Side-chain replacements in a minibinder against a Tol-Pal system-associated acyl-CoA thioesterase

The target, the Tol-Pal system-associated acyl-CoA thioesterase from Burkholderiales: MAIETPTPLSTLDIRVYYEDTDAGGVMYYANYLKFFERGRTEWLRRLGVNQSELAAKEHRLFVIKKVEIQYRIPARLDDLLSIHSRITRLGHASITFDQSALRGNELLCQSGIQVACVDARTYRPAALTHELRTLLEKAQN

The starting design, a 64-residue minibinder: SDIVYVVVRKKKDGTYSLDIFIASEGNYISLTFYSEEHLLANAEYVKQRFGKKYKVKFEIEEEQ

Co-folded model of the target and the binder:
């Protein structure tokens, strides 16, 4: 009996720069959210989803709806972070990601992030398009 | 008219949270920290970031 793996894990390496830190070289914890956003962007890109084209062509955007994030260990100037991203739930008009930031094998930050799908012109809730849902469902498996 | 509620909480398990609720949008953000020092640094950041657009109200809760 094989153990089914969840959705594919995507990784993105990000170096912590001066602009990301306070005067003592400690990264502002809110910057993890920016790095996670980049991780989700690259996750979608690897599936063939270009968000600017999705907005222009299909009139769909993703906006943050809910964030639960655990800041375990601060990152510091010049750390190389590995941002791990995967889907844990696919809703009718939402995607929930599990995202983590690691330094080597050390877990610095762990999060659950729900993004909502909205109409790009009105910013009102909108269902995932059929094409997008099909692609995400395949990636979820 | 847009109000952001920020609840600063010291939990029984020794962790600290900033729970941020944007009333007009229904958005919810829960940040957990493992030290008071990190909580305080991030509370100031949240106050500055949201204070530019929202009226920010802080509440402090301690779980018994």
């Amino acid at each position: 009996m094989a153990i089914e793996t969840p959705t594919p894990l995507s990784t993105l390496d990000i170096r912590v720069y001066y602009e990301d830190t306070d005067a003592g070289g400690v990264m502002y914890y809110a910057n993890y959210l920016k790095f996670f956003e980049r991780g989700r962007t690259e996750w979608l890109r690897r599936l063939g989803v270009n968000q600017s084209e999705l907005a222009a062509k299909e009139h769909r955007l993703f906006v943050i709806k809910k964030v639960e994030i655990q800041y375990r260990i601060p990152a510091r100037l010049d750390d190389l972070l590995s941002i791990h991203s995967r889907i844990t739930r696919l809703g009718h008009a939402s995607i929930t990601f599990d995202q983590s930031a690691l330094r080597g094998n050390e877990l610095l930050c762990q999060s659950g992030i729900q993004v909502a799908c909205v109409d790009a012109r009105t910013y009102r809730p909108a269902a995932l398009t059929h094409e997008l849902r099909t692609l995400l469902e395949k990636a979820q498996n | 008219s847009d109000i952001v509620y920020v609840v600063v909480r010291k939990k029984k398990d020794g962790t600290y949270s900033l729970d941020i609720f944007i009333a007009s949008e229904g958005n919810y953000i829960s940040l957990t920290f493992y030290s008071e020092e990190h909580l305080l640094a991030n509370a100031e950041y949240v106050k500055q970031r949201f204070g530019k657009k929202y009226k920010v109200k802080f509440e402090i809760e301690e779980e018994q």

The site on the target includes a strand running from Ile64 to Tyr71, in which the hydrophobic Ile64, Val67, Ile69 and Tyr71 are interspersed with the polar Lys65, Lys66, Glu68 and Gln70. Alongside are the helical residues Tyr29, Ala30 and Leu33 and the loop residues Tyr28, Arg72 and Pro74.

Every structure and every change in binding here is computed, and none is measured. Each mutant is built on and compared with the parent sequence, meaning the best design so far. At first that is the starting design, which cannot be placed on the target with confidence.

1. S30R puts a long, positive side chain into the binder's third strand, where Ser30 has no reliable contacts to describe. Relative to the parent sequence, the replacement seems to leave predicted complex formation unaffected. The mutant also lacks a dependable binding mode, so Ser30 stays.

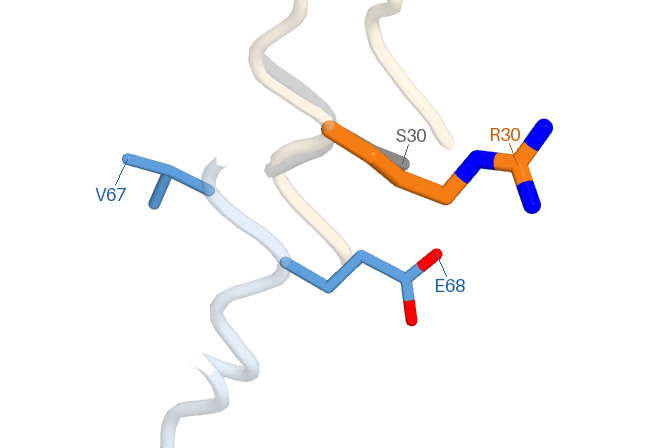
S30R near target Val67 and Glu68, with the old side chain in gray, the new one in orange and target residues in blue. Only one of the repeated predictions is pictured each time, with dashes for its possible hydrogen bonds; some don't hold up in repeat predictions, and the text doesn't count them.

2. Y28D exchanges an aromatic ring for a short acid on the same strand, again with no established contacts beforehand. Predicted affinity shows no real departure from the parent sequence. The binder's position remains uncertain, so this says little about what the position needs, and binder Tyr28 stays.

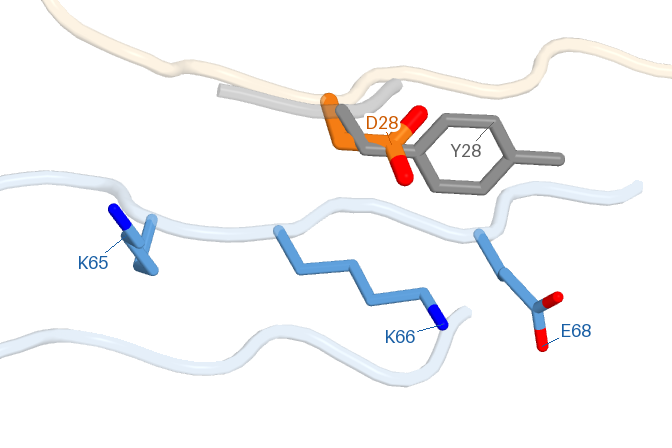
Y28D with target Lys65, Lys66 and Glu68.

3. H38D replaces a histidine in the binder's first helix, so far without a defined partner. With it in place, the target is predicted to be engaged better than by the parent sequence. A credible complex appears, with Asp38 hydrogen bonding to target Tyr29 and resting against it. A carboxylate is a good acceptor for a tyrosine hydroxyl, which may help settle the helix. H38D is carried forward.

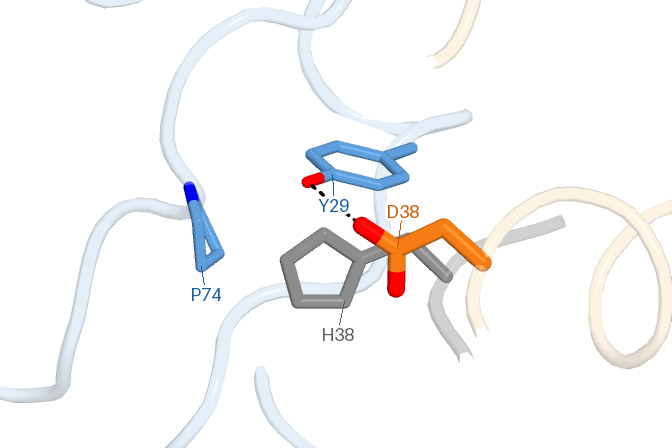
H38D with target Tyr29 and Pro74.

4. L31M+N42E changes binder Leu31, a third-strand residue lying against target Ile69 and Tyr71, and binder Asn42, a helix residue that grazes target Tyr29. This mutant is predicted to engage the target about as tightly as the parent sequence does. Met31 keeps both partners, Glu42 has no lasting contact, and binder Tyr45 loses target Ala30. Methionine appears to be a passable substitute for leucine, but neither replacement is kept.

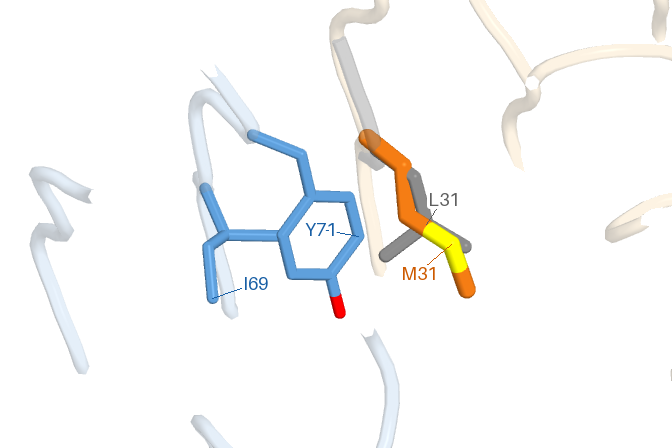
L31M with target Ile69 and Tyr71.

5. E44R reverses the charge of a binder helix residue that has no persistent contact with the target. In the model, it seems to leave complex formation about where the parent sequence has it. Arg44 finds no partner either, which probably explains the indifference to charge. Glu44 stays.

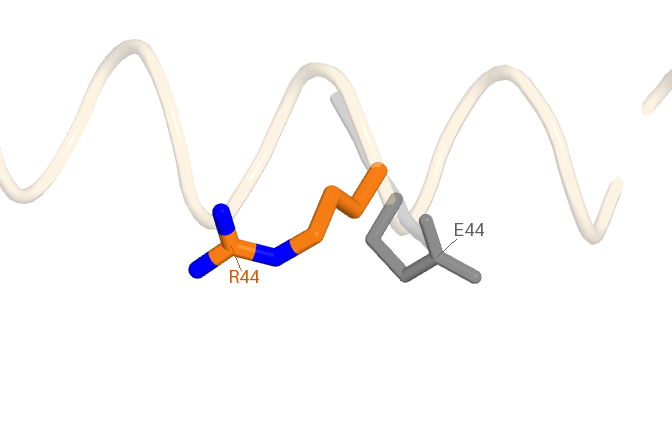
E44R, with no target residue close enough to draw.

6. S30H+Y34E alters two binder positions. Ser30 makes backbone hydrogen bonds with target Val67 and Ile69 and touches Glu68, while Tyr34, in the following loop, lies against target Tyr71 and Arg72 and hydrogen bonds to the latter. Predicted affinity declines steeply from the parent sequence, and the complex is no longer well defined. Histidine might crowd the paired strands, or glutamate might fail to replace the ring's packing despite the nearby arginine. The effects cannot be separated, and both replacements are dropped.

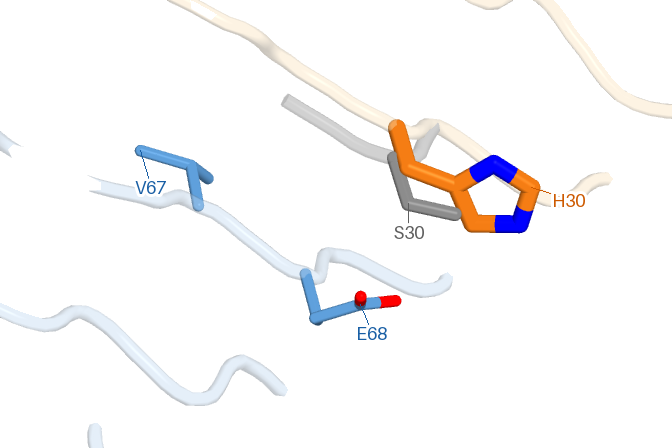
S30H with target Val67 and Glu68.

7. Y28K revisits binder Tyr28, which now pairs its backbone with target Lys65 and Val67 and leans on Lys66. With lysine in place, the target is predicted to be engaged worse than by the parent sequence. The backbone bonds survive, but the contact with Lys66 goes. A ring can cover the aliphatic stem of a lysine, whereas another lysine likely offers less surface and some repulsion. Binder Tyr28 stays.

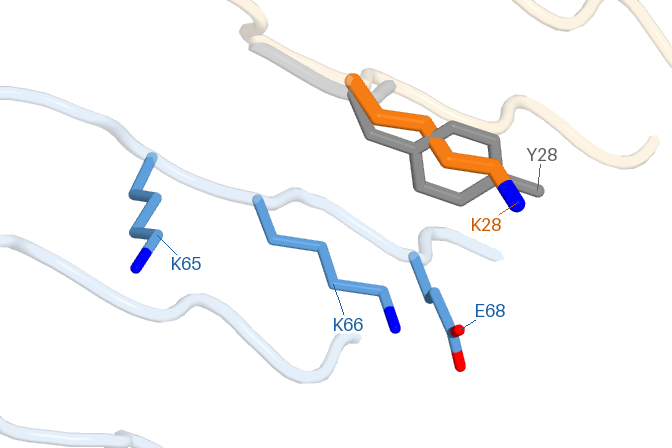
Y28K with target Lys65, Lys66 and Glu68.

8. F33I puts a branched aliphatic side chain in the binder's third strand, where Phe33 contacts target Tyr29 and Tyr71. The mutant is predicted to engage the target far less tightly than the parent sequence does. It has no trustworthy placement, which suggests that hydrophobicity alone cannot replace a flat ring among these tyrosines. Phe33 stays.

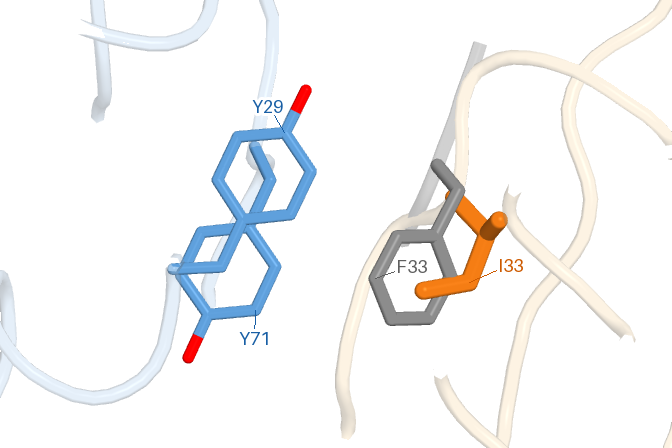
F33I, laid onto the earlier design's pose, with target Tyr29 and Tyr71.

9. A41F adds a large ring to the binder's helix, where Ala41 makes no consistent target contact. Relative to the parent sequence, it seems to make little difference to computed complex formation. Phe41 gains no stable contact, so the added surface apparently goes unused. Ala41 stays.

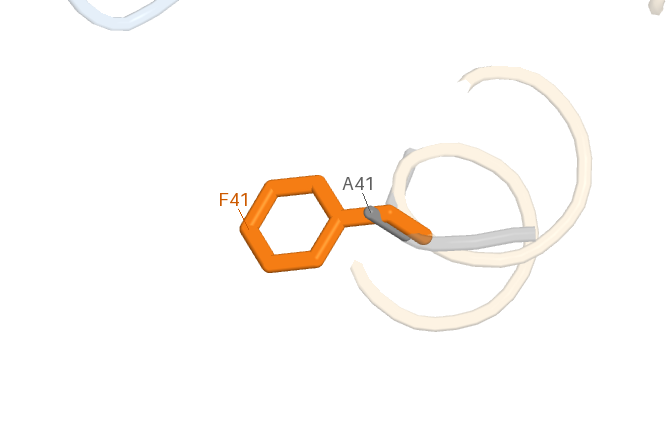
A41F, with no target residue close enough to draw.

10. L31V shortens the binder strand residue that sits against target Ile69 and Tyr71. Predicted affinity shows a large improvement over the parent sequence. Val31 touches target Tyr29 and Ile69, and new packing joins binder Ile20 to target Tyr29, binder Asn27 to target Lys65, and binder Asp38 to target Tyr71. Asn27 gives up a hydrogen bond to the backbone of target Ile64, while binder Ser30 and Thr32 stop packing against target Glu68 and Gln70, respectively. Valine is more compact and more strand-favoring than leucine or methionine, so it may let the surfaces seat better. L31V is carried forward.

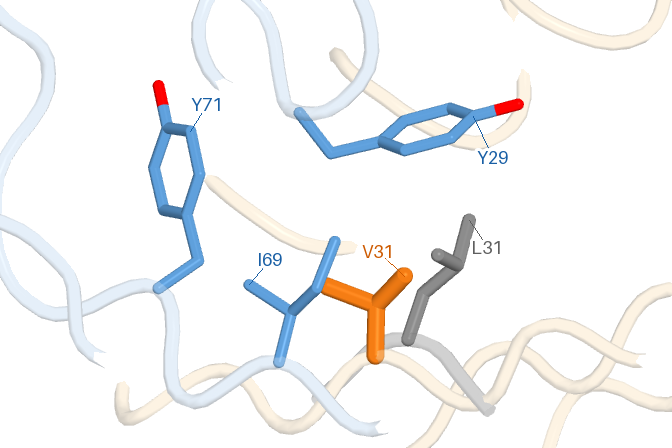
L31V with target Tyr29, Ile69 and Tyr71.

11. Y45H shrinks a ring on the binder's helix that covers target Tyr28, Tyr29 and Ala30. With histidine in place, the modelled target is engaged about as well as by the parent sequence. His45 retains only target Tyr28, but binder Asn42 picks up target Tyr29 and binder Arg49 picks up target Ala30, plausibly compensating. Tyr45 stays.

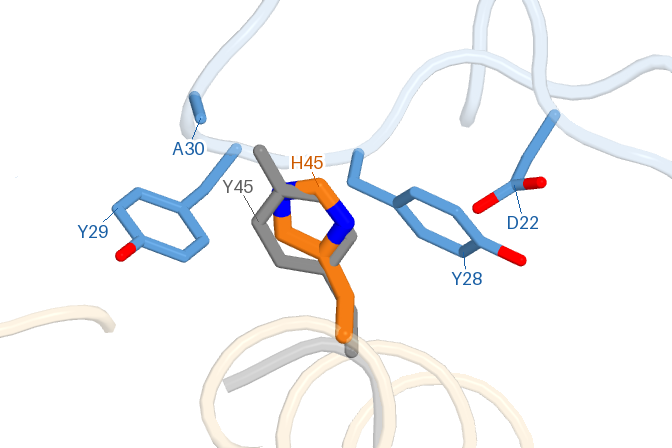
Y45H with target Asp22, Tyr28, Tyr29 and Ala30.

12. F33M substitutes a flexible chain for binder Phe33, which at this stage rests on target Tyr71. The binder bearing it is expected to hold the target much less tightly than the parent sequence does, and no reliable complex emerges. Both a branched and an unbranched hydrophobic residue fall short here, strengthening the inference that the aromatic ring matters. Phe33 stays.

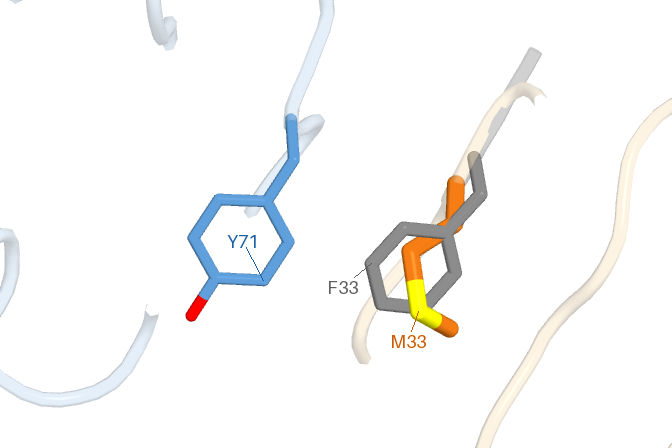
F33M with target Tyr71.

13. L18M+N27M changes Leu18 in the binder's second strand, which has no regular target contact, and Asn27 in its third, which touches target Lys65. Relative to the parent sequence, the pair seems to favor complex formation in the prediction. Met18 reaches target Tyr29, Met27 lies against target Ile64, and binder Tyr34 gains a hydrogen bond to target Arg72. The flexible methionines probably extend the hydrophobic interface, though neither can be credited alone. Both are carried forward.

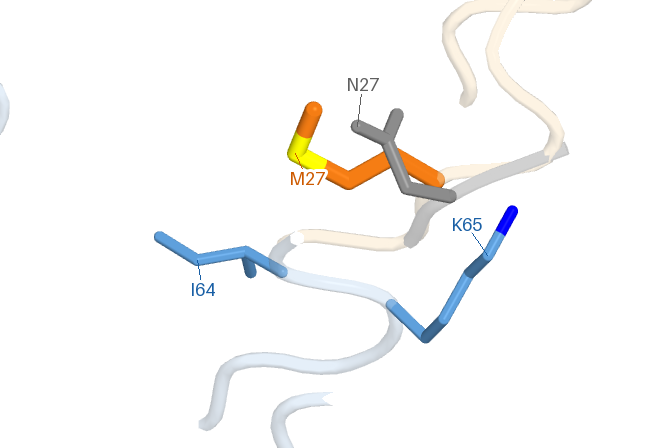
N27M with target Ile64 and Lys65.

14. E25L removes a charge from a binder loop, where Glu25 hydrogen bonds through its backbone to target Lys65. Computed affinity is about level with the parent sequence. Leu25 only brushes Lys65, so neither the bond nor the charge appears to contribute much. Glu25 stays.

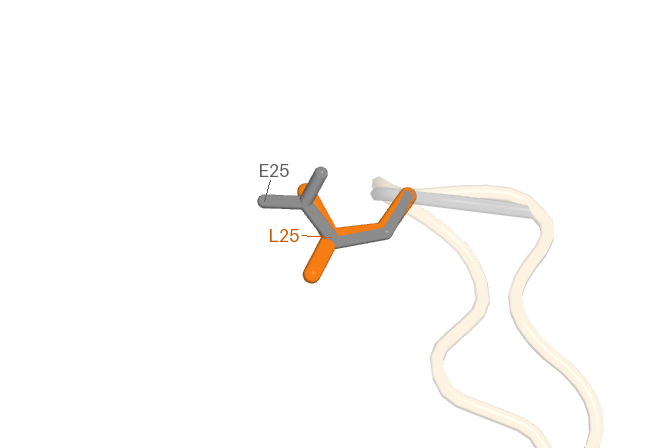
E25L, with no target residue close enough to draw.

15. M27F+N42F introduces two rings. Binder Met27 contacts target Ile64, while binder Asn42 now sits against target Tyr28 and Tyr71 and hydrogen bonds to the backbone of target Tyr29. With both in place, the target is predicted to be engaged far worse than by the parent sequence. Phe27 merely skims Ile64 and Lys65, and Phe42 keeps only Tyr71. Binder Met18, Ile20 and Ile29 all lose target Tyr29. There are gains too: binder Val31 and Thr32 reach target Tyr71 and Gln70, respectively, and binder Asp38 hydrogen bonds to target Tyr29. The added bulk may pry open the cluster around Tyr29, and phenylalanine cannot hydrogen bond as an amide does, but each replacement's share is unknown. Neither is kept.

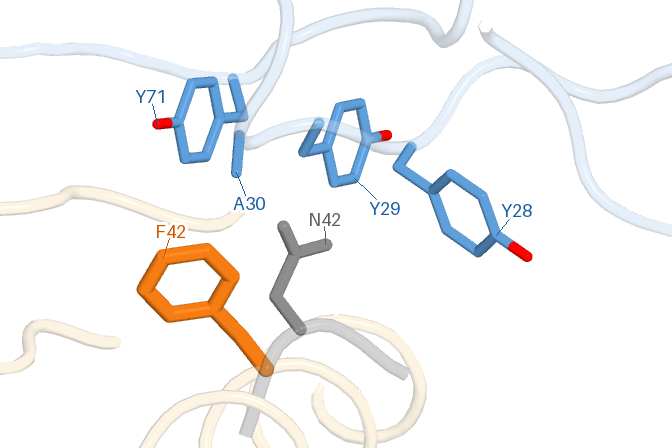
N42F with target Tyr28, Tyr29, Ala30 and Tyr71.

16. G26D adds an acid at the start of the binder's third strand, where Gly26 makes glancing contact with target Lys65. The mutant is predicted to bind about as tightly as the parent sequence does. Asp26 makes the same marginal contact, so the opposite charges apparently form no useful salt bridge. Gly26 stays.

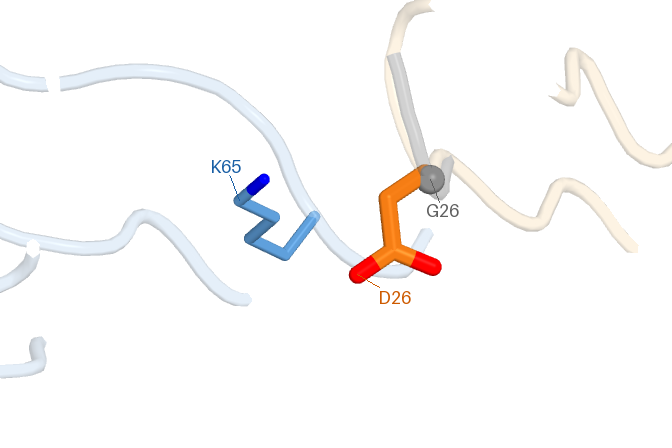
G26D with target Lys65.

17. A41F returns in a background where binder Ala41 just reaches target Tyr28. Relative to the parent sequence, it seems to leave predicted complex formation essentially unaffected. This time Phe41 contacts target Asp22, Val26, Met27 and Tyr28, and binder Thr32 gains target Gln70. However, binder Ile20 and Ile29 lose target Tyr29, and binder Asn42 loses target Tyr28. The gains and losses may simply cancel. Ala41 stays.

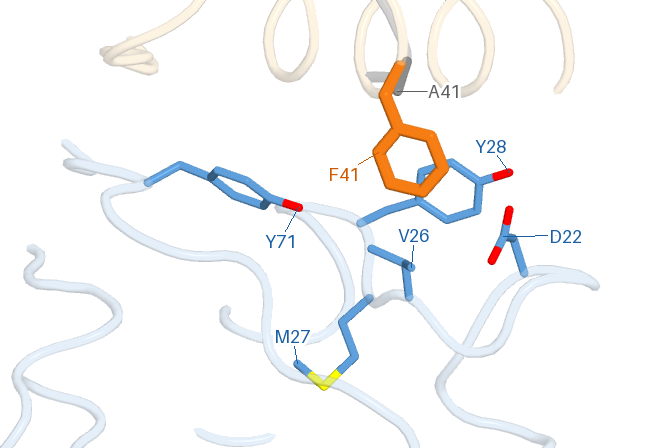
A41F with target Asp22, Val26, Met27, Tyr28 and Tyr71.

The best design overall carries L18M+N27M+L31V+H38D. It has a confidently modelled interface and is predicted to bind far better than the starting design.

Its sequence: SDIVYVVVRKKKDGTYSMDIFIASEGMYISVTFYSEEDLLANAEYVKQRFGKKYKVKFEIEEEQ

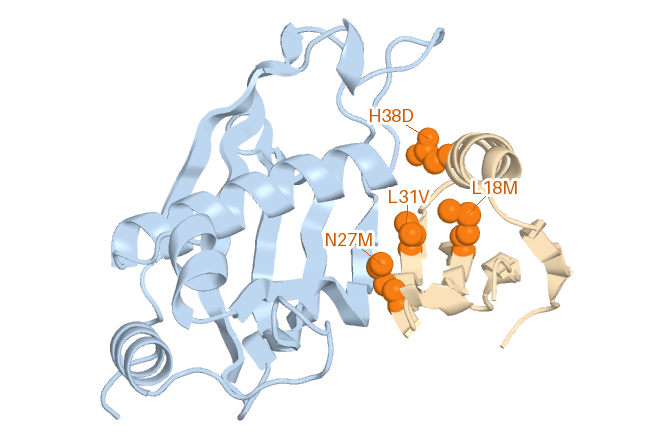
The whole final complex, with the target in pale blue, the binder in pale orange and the side chains that differ from the start as orange spheres.

For this target, the predictions favor a binder that pairs a strand with the target's own and packs around its tyrosines. Binder Tyr28, Ser30 and Thr32 supply the backbone hydrogen bonds to target Lys65, Val67, Ile69 and Tyr71. Along that binder strand, the preferences are a ring at 28 against target Lys66, a compact valine at 31 against target Tyr29 and Ile69, and phenylalanine at 33 against target Tyr71. Binder Tyr34 extends the contact to target Arg72.

Target Tyr29 collects hydrophobic side chains from binder Met18, Ile20, Ile29, Val31 and Val46, along with the ring of Tyr45. The methionines at binder 18 and 27 are favored as a pair, with the latter covering target Ile64. In the binder's helix, aspartate is preferred to histidine at 38, although its hydrogen bond to target Tyr29 is absent from the final model, and Asn42 provides a small polar partner for the target backbone.

The predictions argue against aliphatic replacements at binder 33, lysine at binder 28, and the combinations S30H+Y34E and M27F+N42F. Charge changes at binder 25, 26 and 44 bring no predicted gain, and neither does a ring at 41, even when it finds new contacts.